# Reading a nanobody interface on a cupin domain

We begin with a nanobody that rests all three CDR loops against a surface made largely of strands. Its target is an (S)-ureidoglycine aminohydrolase cupin domain-containing protein from seed plants.

The target: MASSSSSASTSGSLRITVEKNPPESRLSQLGIKSWPKWGCSPGTYPLKFDAEETCYMVRGKVKAYTKGSSEFVEFGAGDLVIIPKGMSCTWEVSVAVDKYYKFDQSSP

The starting design: EVQLVESGGGVVQPGGSLRLSCAASGFTFSDSNMYWYRQAAGIERELIATIQGFGDTDYVDSVKGRFTISRDNSENTMYLQMNSLRAEDTGLYYCARKEETEGRKYYWGQGTLVTVSS

In silico complex, binder last:
């Protein structure tokens, strides 16, 4: 009887995923032109994501700092960004944001 | 308390026009990104138009050229002018506000019914 199992260290930390300049076929398949748009001026914004959110950045330059950490993720115009559910972060916006976005909370 | 109240729905013939209003309170209206959605029976709510706090507008392709979103910050009111109405535009129309920067969900009105029938 051969059984071996060991728990590796958990990898449950949340992270923002950035896909730089995805091909237009991918954007068309996602249907980003039917998503709502959102914008903000430069500034510092504390954010809490109660649902996973996918954004396509039309304009902007952002450093996103994970709460409680000096680590950050950069993204800007042309990037497809996925923010996981439960993420708390601070966006430092240096170029005004204009983005398409979609999130999983359509339960009325 | 955030409140959104839609009005202006009704019955109209194809090719006709309606103007919807969304009266807003309980938040700083002039800075808010605002939306119109609609819902036909048995279908998910669909976005139709966006107006950003700075006035920029965007529309889904199915309404582009026929619908115009606008706002009057002095009256805390958003509008949707609907022209060249079609049977497929029939549905319940909602105004919406989303507080994305604080992780808040959409705030919705109760909707106003638009029926386009011959």
């Amino acid at each position: 009887m051969a059984s071996s199992s060991s728990s590796a260290s958990t990898s449950g930390s949340l992270r923002i995923t950035v896909e730089k300049n995805p091909p237009e076929s991918r954007l068309s398949q996602l249907g980003i032109k039917s998503w709502p748009k959102w914008g903000c001026s430069p500034g510092t914004y504390p954010l809490k994501f109660d649902a996973e959110e996918t954004c396509y950045m039309v304009r902007g330059k952002v450093k996103a700092y994970t709460k409680g950490s000096s680590e950050f993720v950069e993204f800007g115009a042309g990037d497809l960004v996925i923010i996981p559910k439960g993420m708390s972060c601070t966006w430092e916006v240096s170029v005004a944001v204009d983005k398409y976005y979609k999130f999983d909370q359509s339960s009325p | 308390e955030v409140q959104l109240v839609e009005s202006g729905g009704g019955v109209v013939q194809p090719g006709g026009s309606l103007r919807l209003s969304c009266a807003a309170s309980g938040f700083t209206f002039s800075d808010s990104n605002m939306y119109w959605y609609r819902q036909a029976a048995g279908i998910e709510r669909e976005l139709i138009a966006t107006i950003q706090g700075f006035g920029d507008t965007d529309y889904v392709d199915s309404v582009k050229g026929r619908f115009t979103i606008s706002r009057d910050n002095s009256e805390n009111t958003m509008y949707l002018q609907m022209n060249s109405l079609r049977a497929e535009d029939t549905g319940l129309y909602y105004c919406a506000r989303k507080e994305e920067t604080e992780g808040r969900k959409y705030y919705w009105g109760q909707g106003t019914l638009v029926t386009v029938s011959s």

Every verdict on binding comes from a predicted score for the interface, and the structures, too, are computed rather than measured. Numbering is sequential along each chain, not by an antibody scheme.

In CDR1, N33 and Y35 hydrogen-bond to the backbone of the target's K37–G39 stretch. CDR2 lies along target K37 to S41, with its Q52 bonding to target D98. From CDR3, K98, E100 and Y106 cover the target's aromatic W38, Y101 and F103. Each candidate changes the best nanobody so far, which we call the parent sequence.

## 1. Y106E

Let's start in CDR3, where Y106 hydrogen-bonds to target Y101 and lies against Y101 and F103. With glutamate here, the candidate is about level by the score, so the parent sequence stays. E106 makes no steady contact, but binder E102 gains a backbone hydrogen bond with target P46, which may compensate.

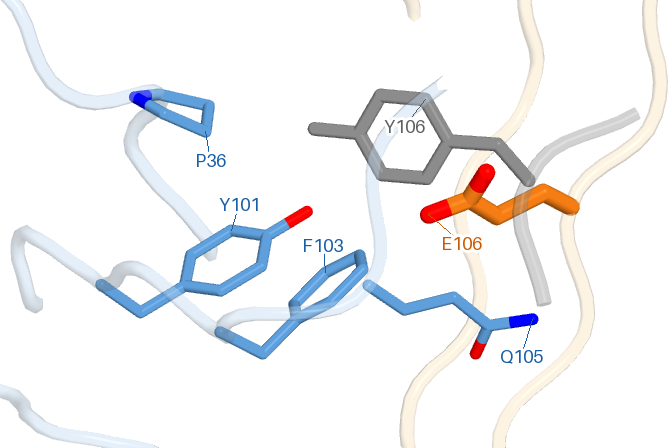
Y106E near target Y101 and F103, with the old side chain gray, the new one orange and target residues blue. Only one of the repeated predictions is pictured each time, with dashes for its possible hydrogen bonds; the text goes by what most predictions agree on, which may be fewer bonds.

## 2. Y35F

Y35 touches target P36 and Y101 and hydrogen-bonds to Y101 and the K37 backbone. Phenylalanine removes its hydroxyl. The result is far inferior by the score, with no reliable placement on the target. That hydroxyl probably anchors the nanobody by bridging two strands.

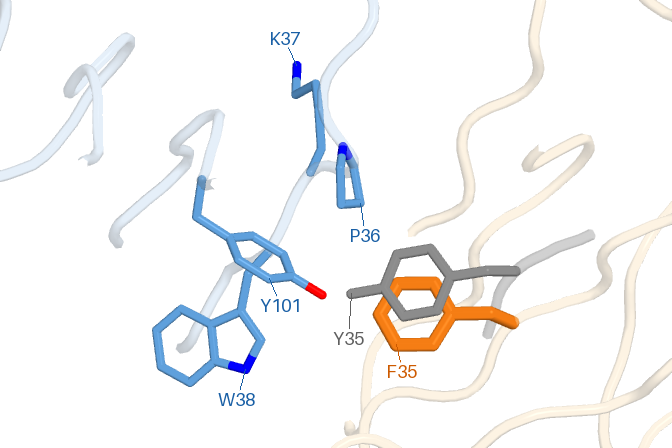
Y35F beside target P36, K37 and Y101.

## 3. E100D and Y106I

Now we shorten E100, which rests on target W38, and put isoleucine in place of the tyrosine against target Y101 and F103. By the score, this pair is far inferior. Its pose is uncertain, and we cannot separate the two effects here.

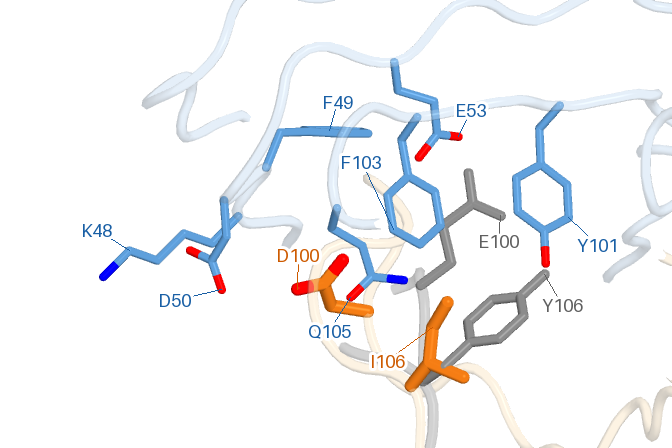
E100D and Y106I, overlaid on the parent's pose, near target E53, Y101 and F103.

## 4. E100I

Suppose the glutamate against target W38 becomes hydrophobic. The score hardly moves, and we keep the parent sequence. I100 still touches W38 and also reaches target Y45, suggesting that this contact needs no charge.

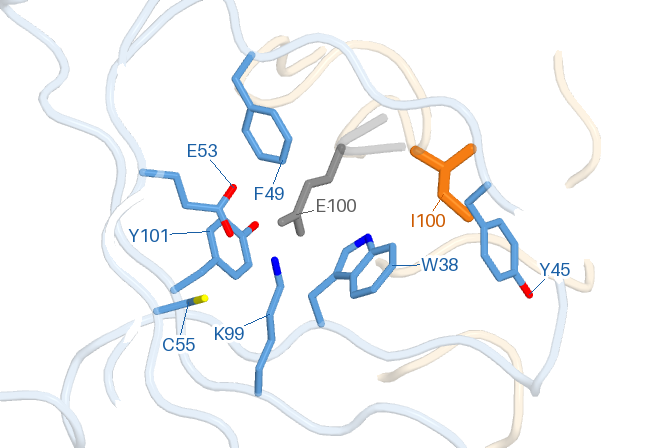
E100I with target W38 and Y45.

## 5. N33G, Y35F and K98W

N33 contacts target W38 and the G39 backbone, Y35 bridges target K37 and Y101, and K98 forms a salt bridge with target E53. Changing all three gives a far inferior score and no dependable pose. Y35F did that alone, so we learn little about the other two.

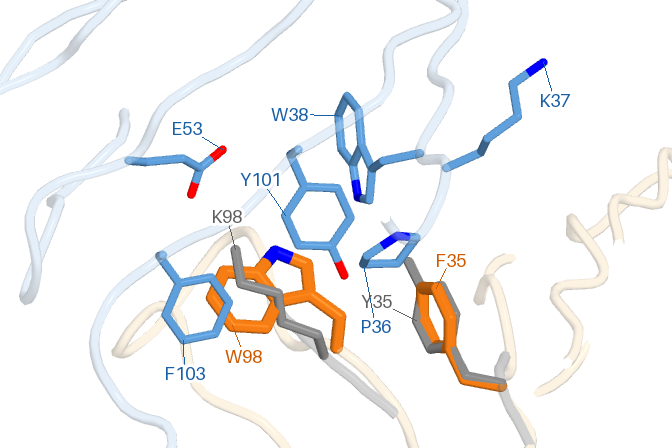
K98W and Y35F, overlaid on the parent's pose, near target K37, E53 and Y101.

## 6. E100D

Here the acid on target W38 is shortened with nothing else changed. It scores about the same and is not kept. D100 holds the W38 contact and adds a hydrogen bond to it. Candidate 3's drop therefore seems to come from Y106I or from the combination.

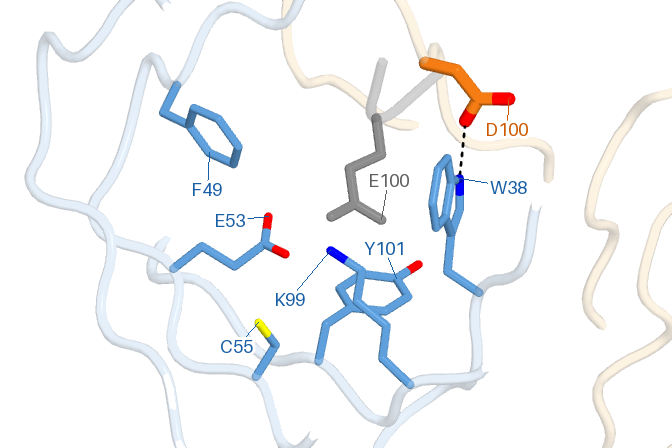
E100D with target W38, E53 and K99.

## 7. K98Q

K98 pairs with target E53 and leans on Y101 and F103; glutamine takes away its charge. We get a comparable score, and the parent sequence stands. Q98 touches and hydrogen-bonds to target Y101, so the salt bridge appears replaceable.

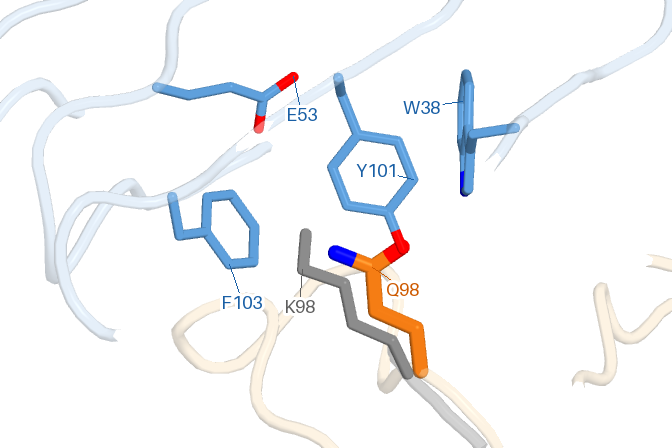
K98Q near target E53, Y101 and F103.

## 8. R104Y

R104, which only grazes target D50, becomes tyrosine. This candidate is superior by the score and becomes the parent sequence. Y104 lies against target K48, F49, E53 and F103, while binder E100 picks up target L47. The likely benefit is that a nearly idle position now covers target surface.

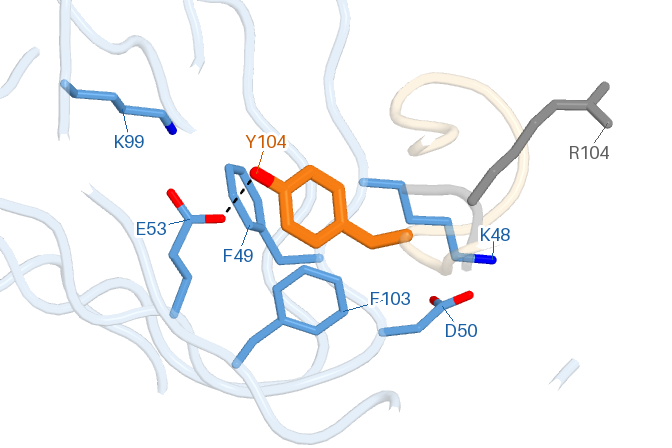
R104Y among target K48, F49, E53 and F103.

## 9. Q52D

Over in CDR2, Q52 now touches target W38 and hydrogen-bonds to D98. Aspartate proves far inferior by the score, leaving the pose unresolved. It is shorter, cannot donate that hydrogen bond, and would plausibly repel the target's carboxylate.

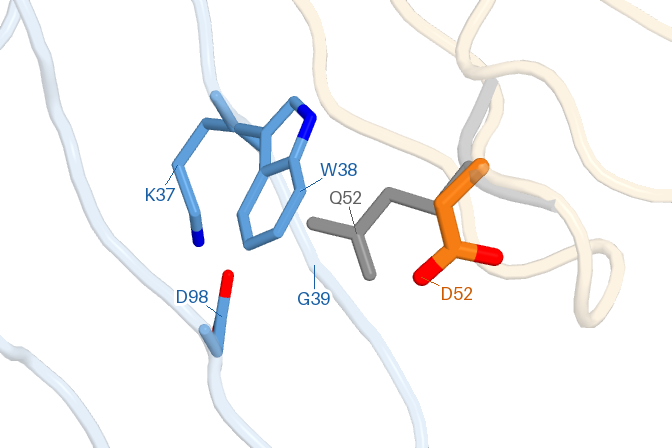
Q52D, overlaid on the parent's pose, near target W38 and D98.

## 10. G103W

Binder G103 just brushes target K48 and D50. What happens with tryptophan? The candidate is inferior by the score and cannot be placed with confidence. Perhaps the rigid indole is too bulky for this part of the loop.

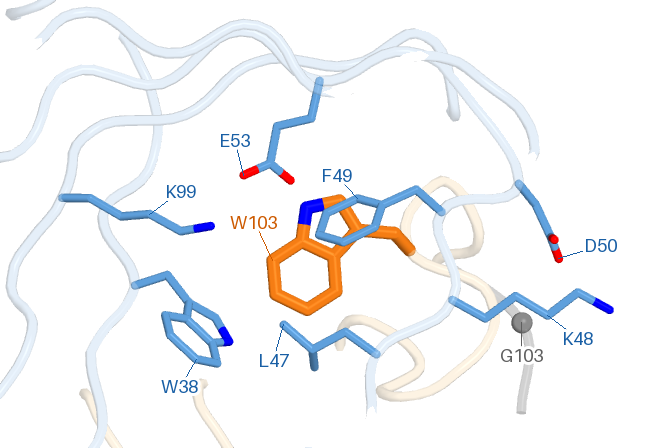
G103W, overlaid on the parent's pose, near target K48, F49 and D50.

## 11. Q52D, Y104R and K105P

These changes replace the glutamine bonded to target D98, the tyrosine against target F49 and F103, and a lysine with no lasting contact. Together they are far inferior by the score, and no trustworthy pose emerges. Q52D could account for that alone, so the proline's effect remains unknown.

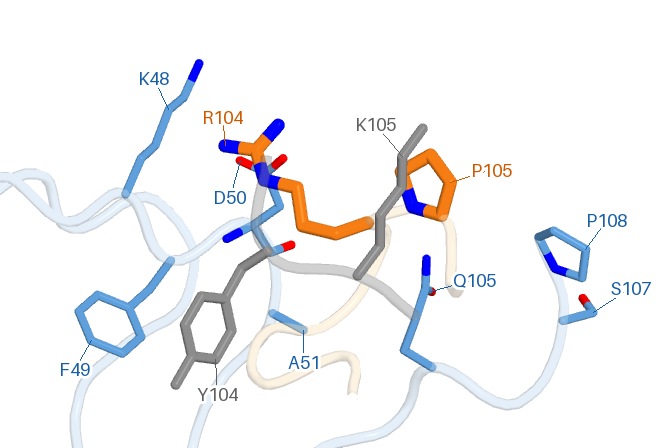
Y104R and K105P, overlaid on the parent's pose, near target F49, D50 and Q105.

## 12. K98F

Back to K98, which pairs with target E53 and touches Y101 and F103, while sitting near the target's positive K99. Phenylalanine is superior by the score, and we carry it forward. Its ring meets target W38, Y101 and F103. Binder E100 also shifts, giving up several contacts and pairing with target K99, though close to E53. Aromatic packing and relief of the lysine–lysine repulsion may outweigh the losses.

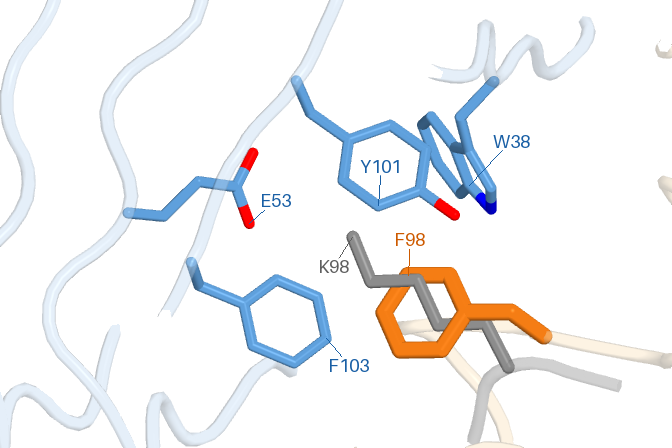
K98F among target W38, Y101 and F103.

## 13. N33L, F54Y and D56A

N33 bonds to the target's G39 backbone, F54 rests on target C40 and S41, and D56 pairs with target R59 near D98. The score puts this candidate far below the parent sequence, and its placement is unreliable. Losing the hydrogen bond and salt bridge could explain that, but no change is isolated.

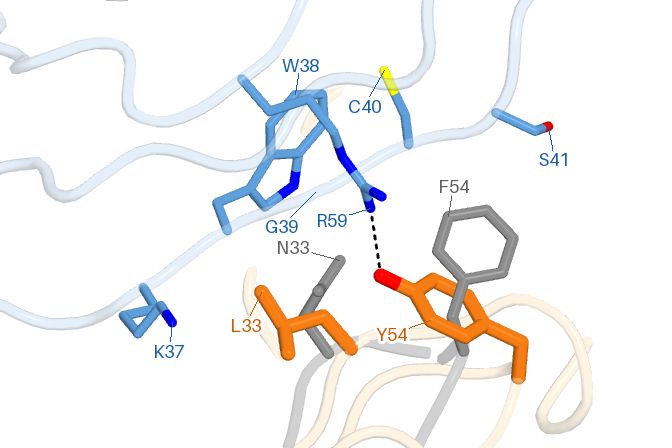
F54Y and N33L near target G39, C40 and S41.

## 14. G53I, F98K and G103Q

Two glycines without steady contacts gain side chains, and F98, against target W38, Y101 and F103, returns to lysine. The combination is superior by the score, giving us a new parent sequence.

I53 now covers target G39 and C40, and K98 regains target E53. Q103 lies against target L47, F49 and F103, and both it and binder T101 form backbone-to-backbone hydrogen bonds with target K48. This strand-like pairing and the added packing probably help, although the credit belongs to the set.

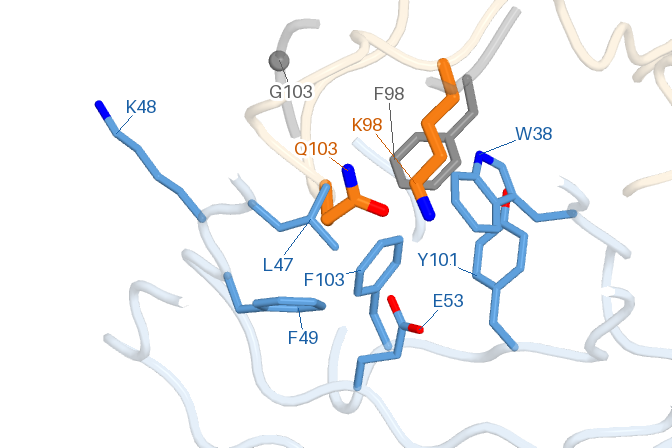
F98K and G103Q with target L47, K48, F49 and E53.

## 15. K98E

Next we reverse the charge of K98, which pairs with target E53 and touches Y101, near K99. The outcome is far inferior by the score, with no convincing pose. Since glutamine and phenylalanine were both accepted in earlier parents, the likely problem is an acid facing target E53.

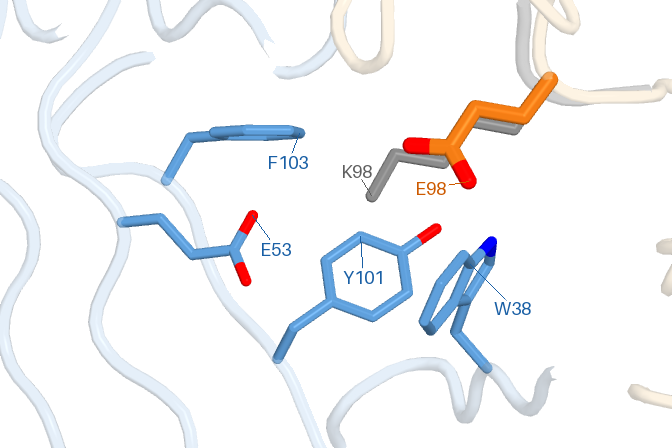
K98E, overlaid on the parent's pose, near target E53 and Y101.

## 16. E99P and Y104S

Binder E99 has no steady partner. Y104 by now lies against target A51, F103, Q105 and P108, hydrogen-bonding to Q105 and the S106 backbone. With proline and serine, the candidate is superior by the score, and both are kept.

S104 hydrogen-bonds to the backbone of target D50 and A51. Binder T101 adds a bond to the target's P46 backbone, and Q103 reaches target W38 and K99. P99 still has no steady partner, but may stiffen the loop while serine lets it sit closer. We cannot tell which matters more.

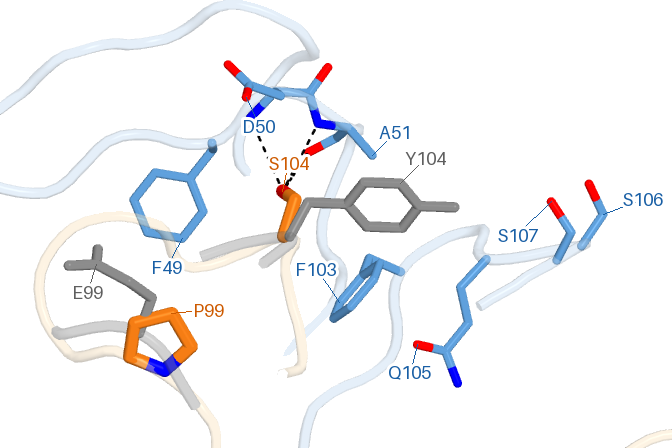
Y104S and E99P near target D50, A51 and F103.

## 17. N33Y, Q52D and S104Y

All three outgoing residues hydrogen-bond to target backbone: N33 at G39, Q52 at W38, and S104 at D50 and A51. Replacing them is far inferior by the score and leaves the pose in doubt. Q52D is again a suspect, though the tyrosines may contribute.

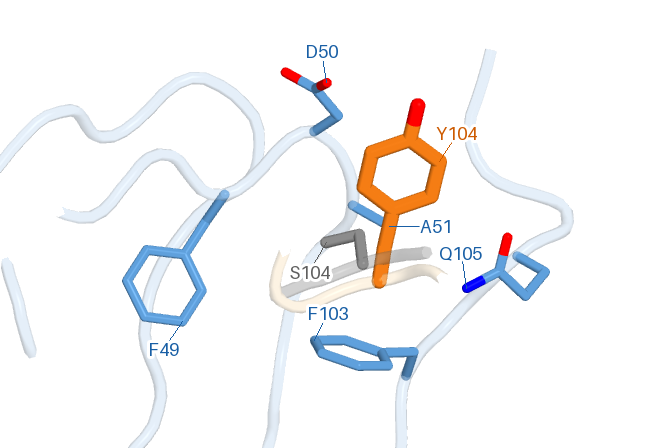
S104Y beside target D50, A51 and F103.

## 18. N33F

Now only N33 changes, trading the amide that touches target W38 and bonds to the G39 backbone for a ring. By the score, it is far inferior. F33 lies along target K37, W38 and G39 without that bond. Binder T50 also loses target K37, and Y35 stops packing against target Y101, suggesting that the bulk displaces its neighbors.

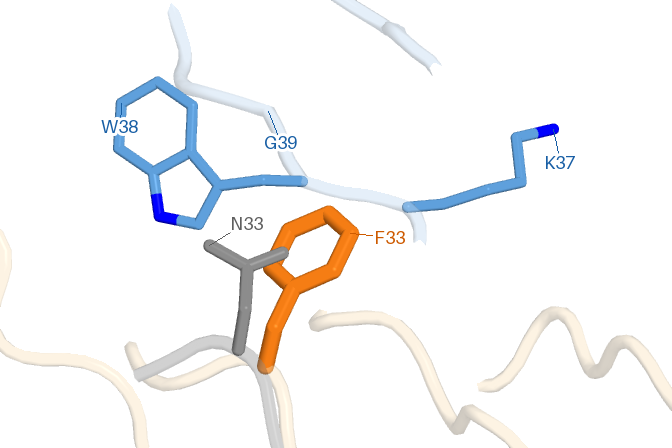
N33F against target K37, W38 and G39.

## 19. Y106L

Y106 hydrogen-bonds to target Y101 and contacts Y101, F103 and Q105. Leucine comes out roughly even by the score, so the parent sequence remains. L106 scarcely reaches target Y101, and the contacts do not explain why that costs so little.

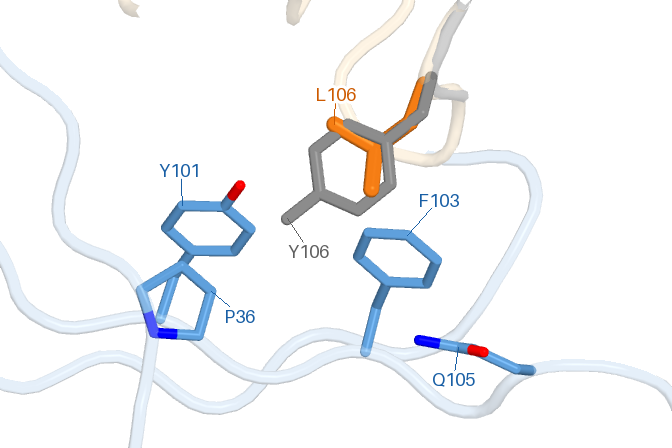
Y106L near target Y101, F103 and Q105.

## What this target wants

Our best design is candidate 16, far superior to the start by the score and with a confidently predicted interface. It carries G53I, E99P, G103Q and R104S.

Its sequence: EVQLVESGGGVVQPGGSLRLSCAASGFTFSDSNMYWYRQAAGIERELIATIQIFGDTDYVDSVKGRFTISRDNSENTMYLQMNSLRAEDTGLYYCARKPETEQSKYYWGQGTLVTVSS

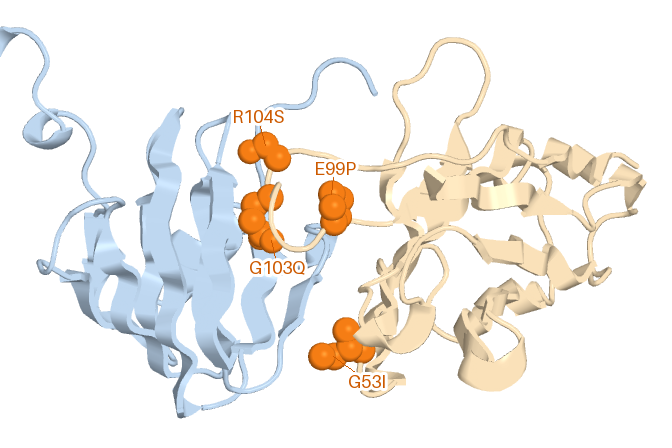
The final complex, with the target pale blue, the binder pale orange and side chains that differ from the start as orange spheres.

The predictions favor precise hydrogen bonding along the target's K37–G39 strand. On the binder, that means a compact asparagine at 33, tyrosine with its hydroxyl at 35, and glutamine at 52 facing target D98. Beside them, hydrophobic I53 and F54 cover target C40 and S41.

In CDR3, they favor a loop that follows the target backbone from P46 to A51 through T101, Q103 and S104, with proline at 99, although these changes were only ranked in groups. Binder position 98 accepts lysine, glutamine or phenylalanine against target Y101. Positions 100 and 106 tolerate each single change tried.

They disfavor acids at binder positions 52 and 98, which face target acids, as well as bulky rings at 33 and 103 and loss of the hydroxyl at 35.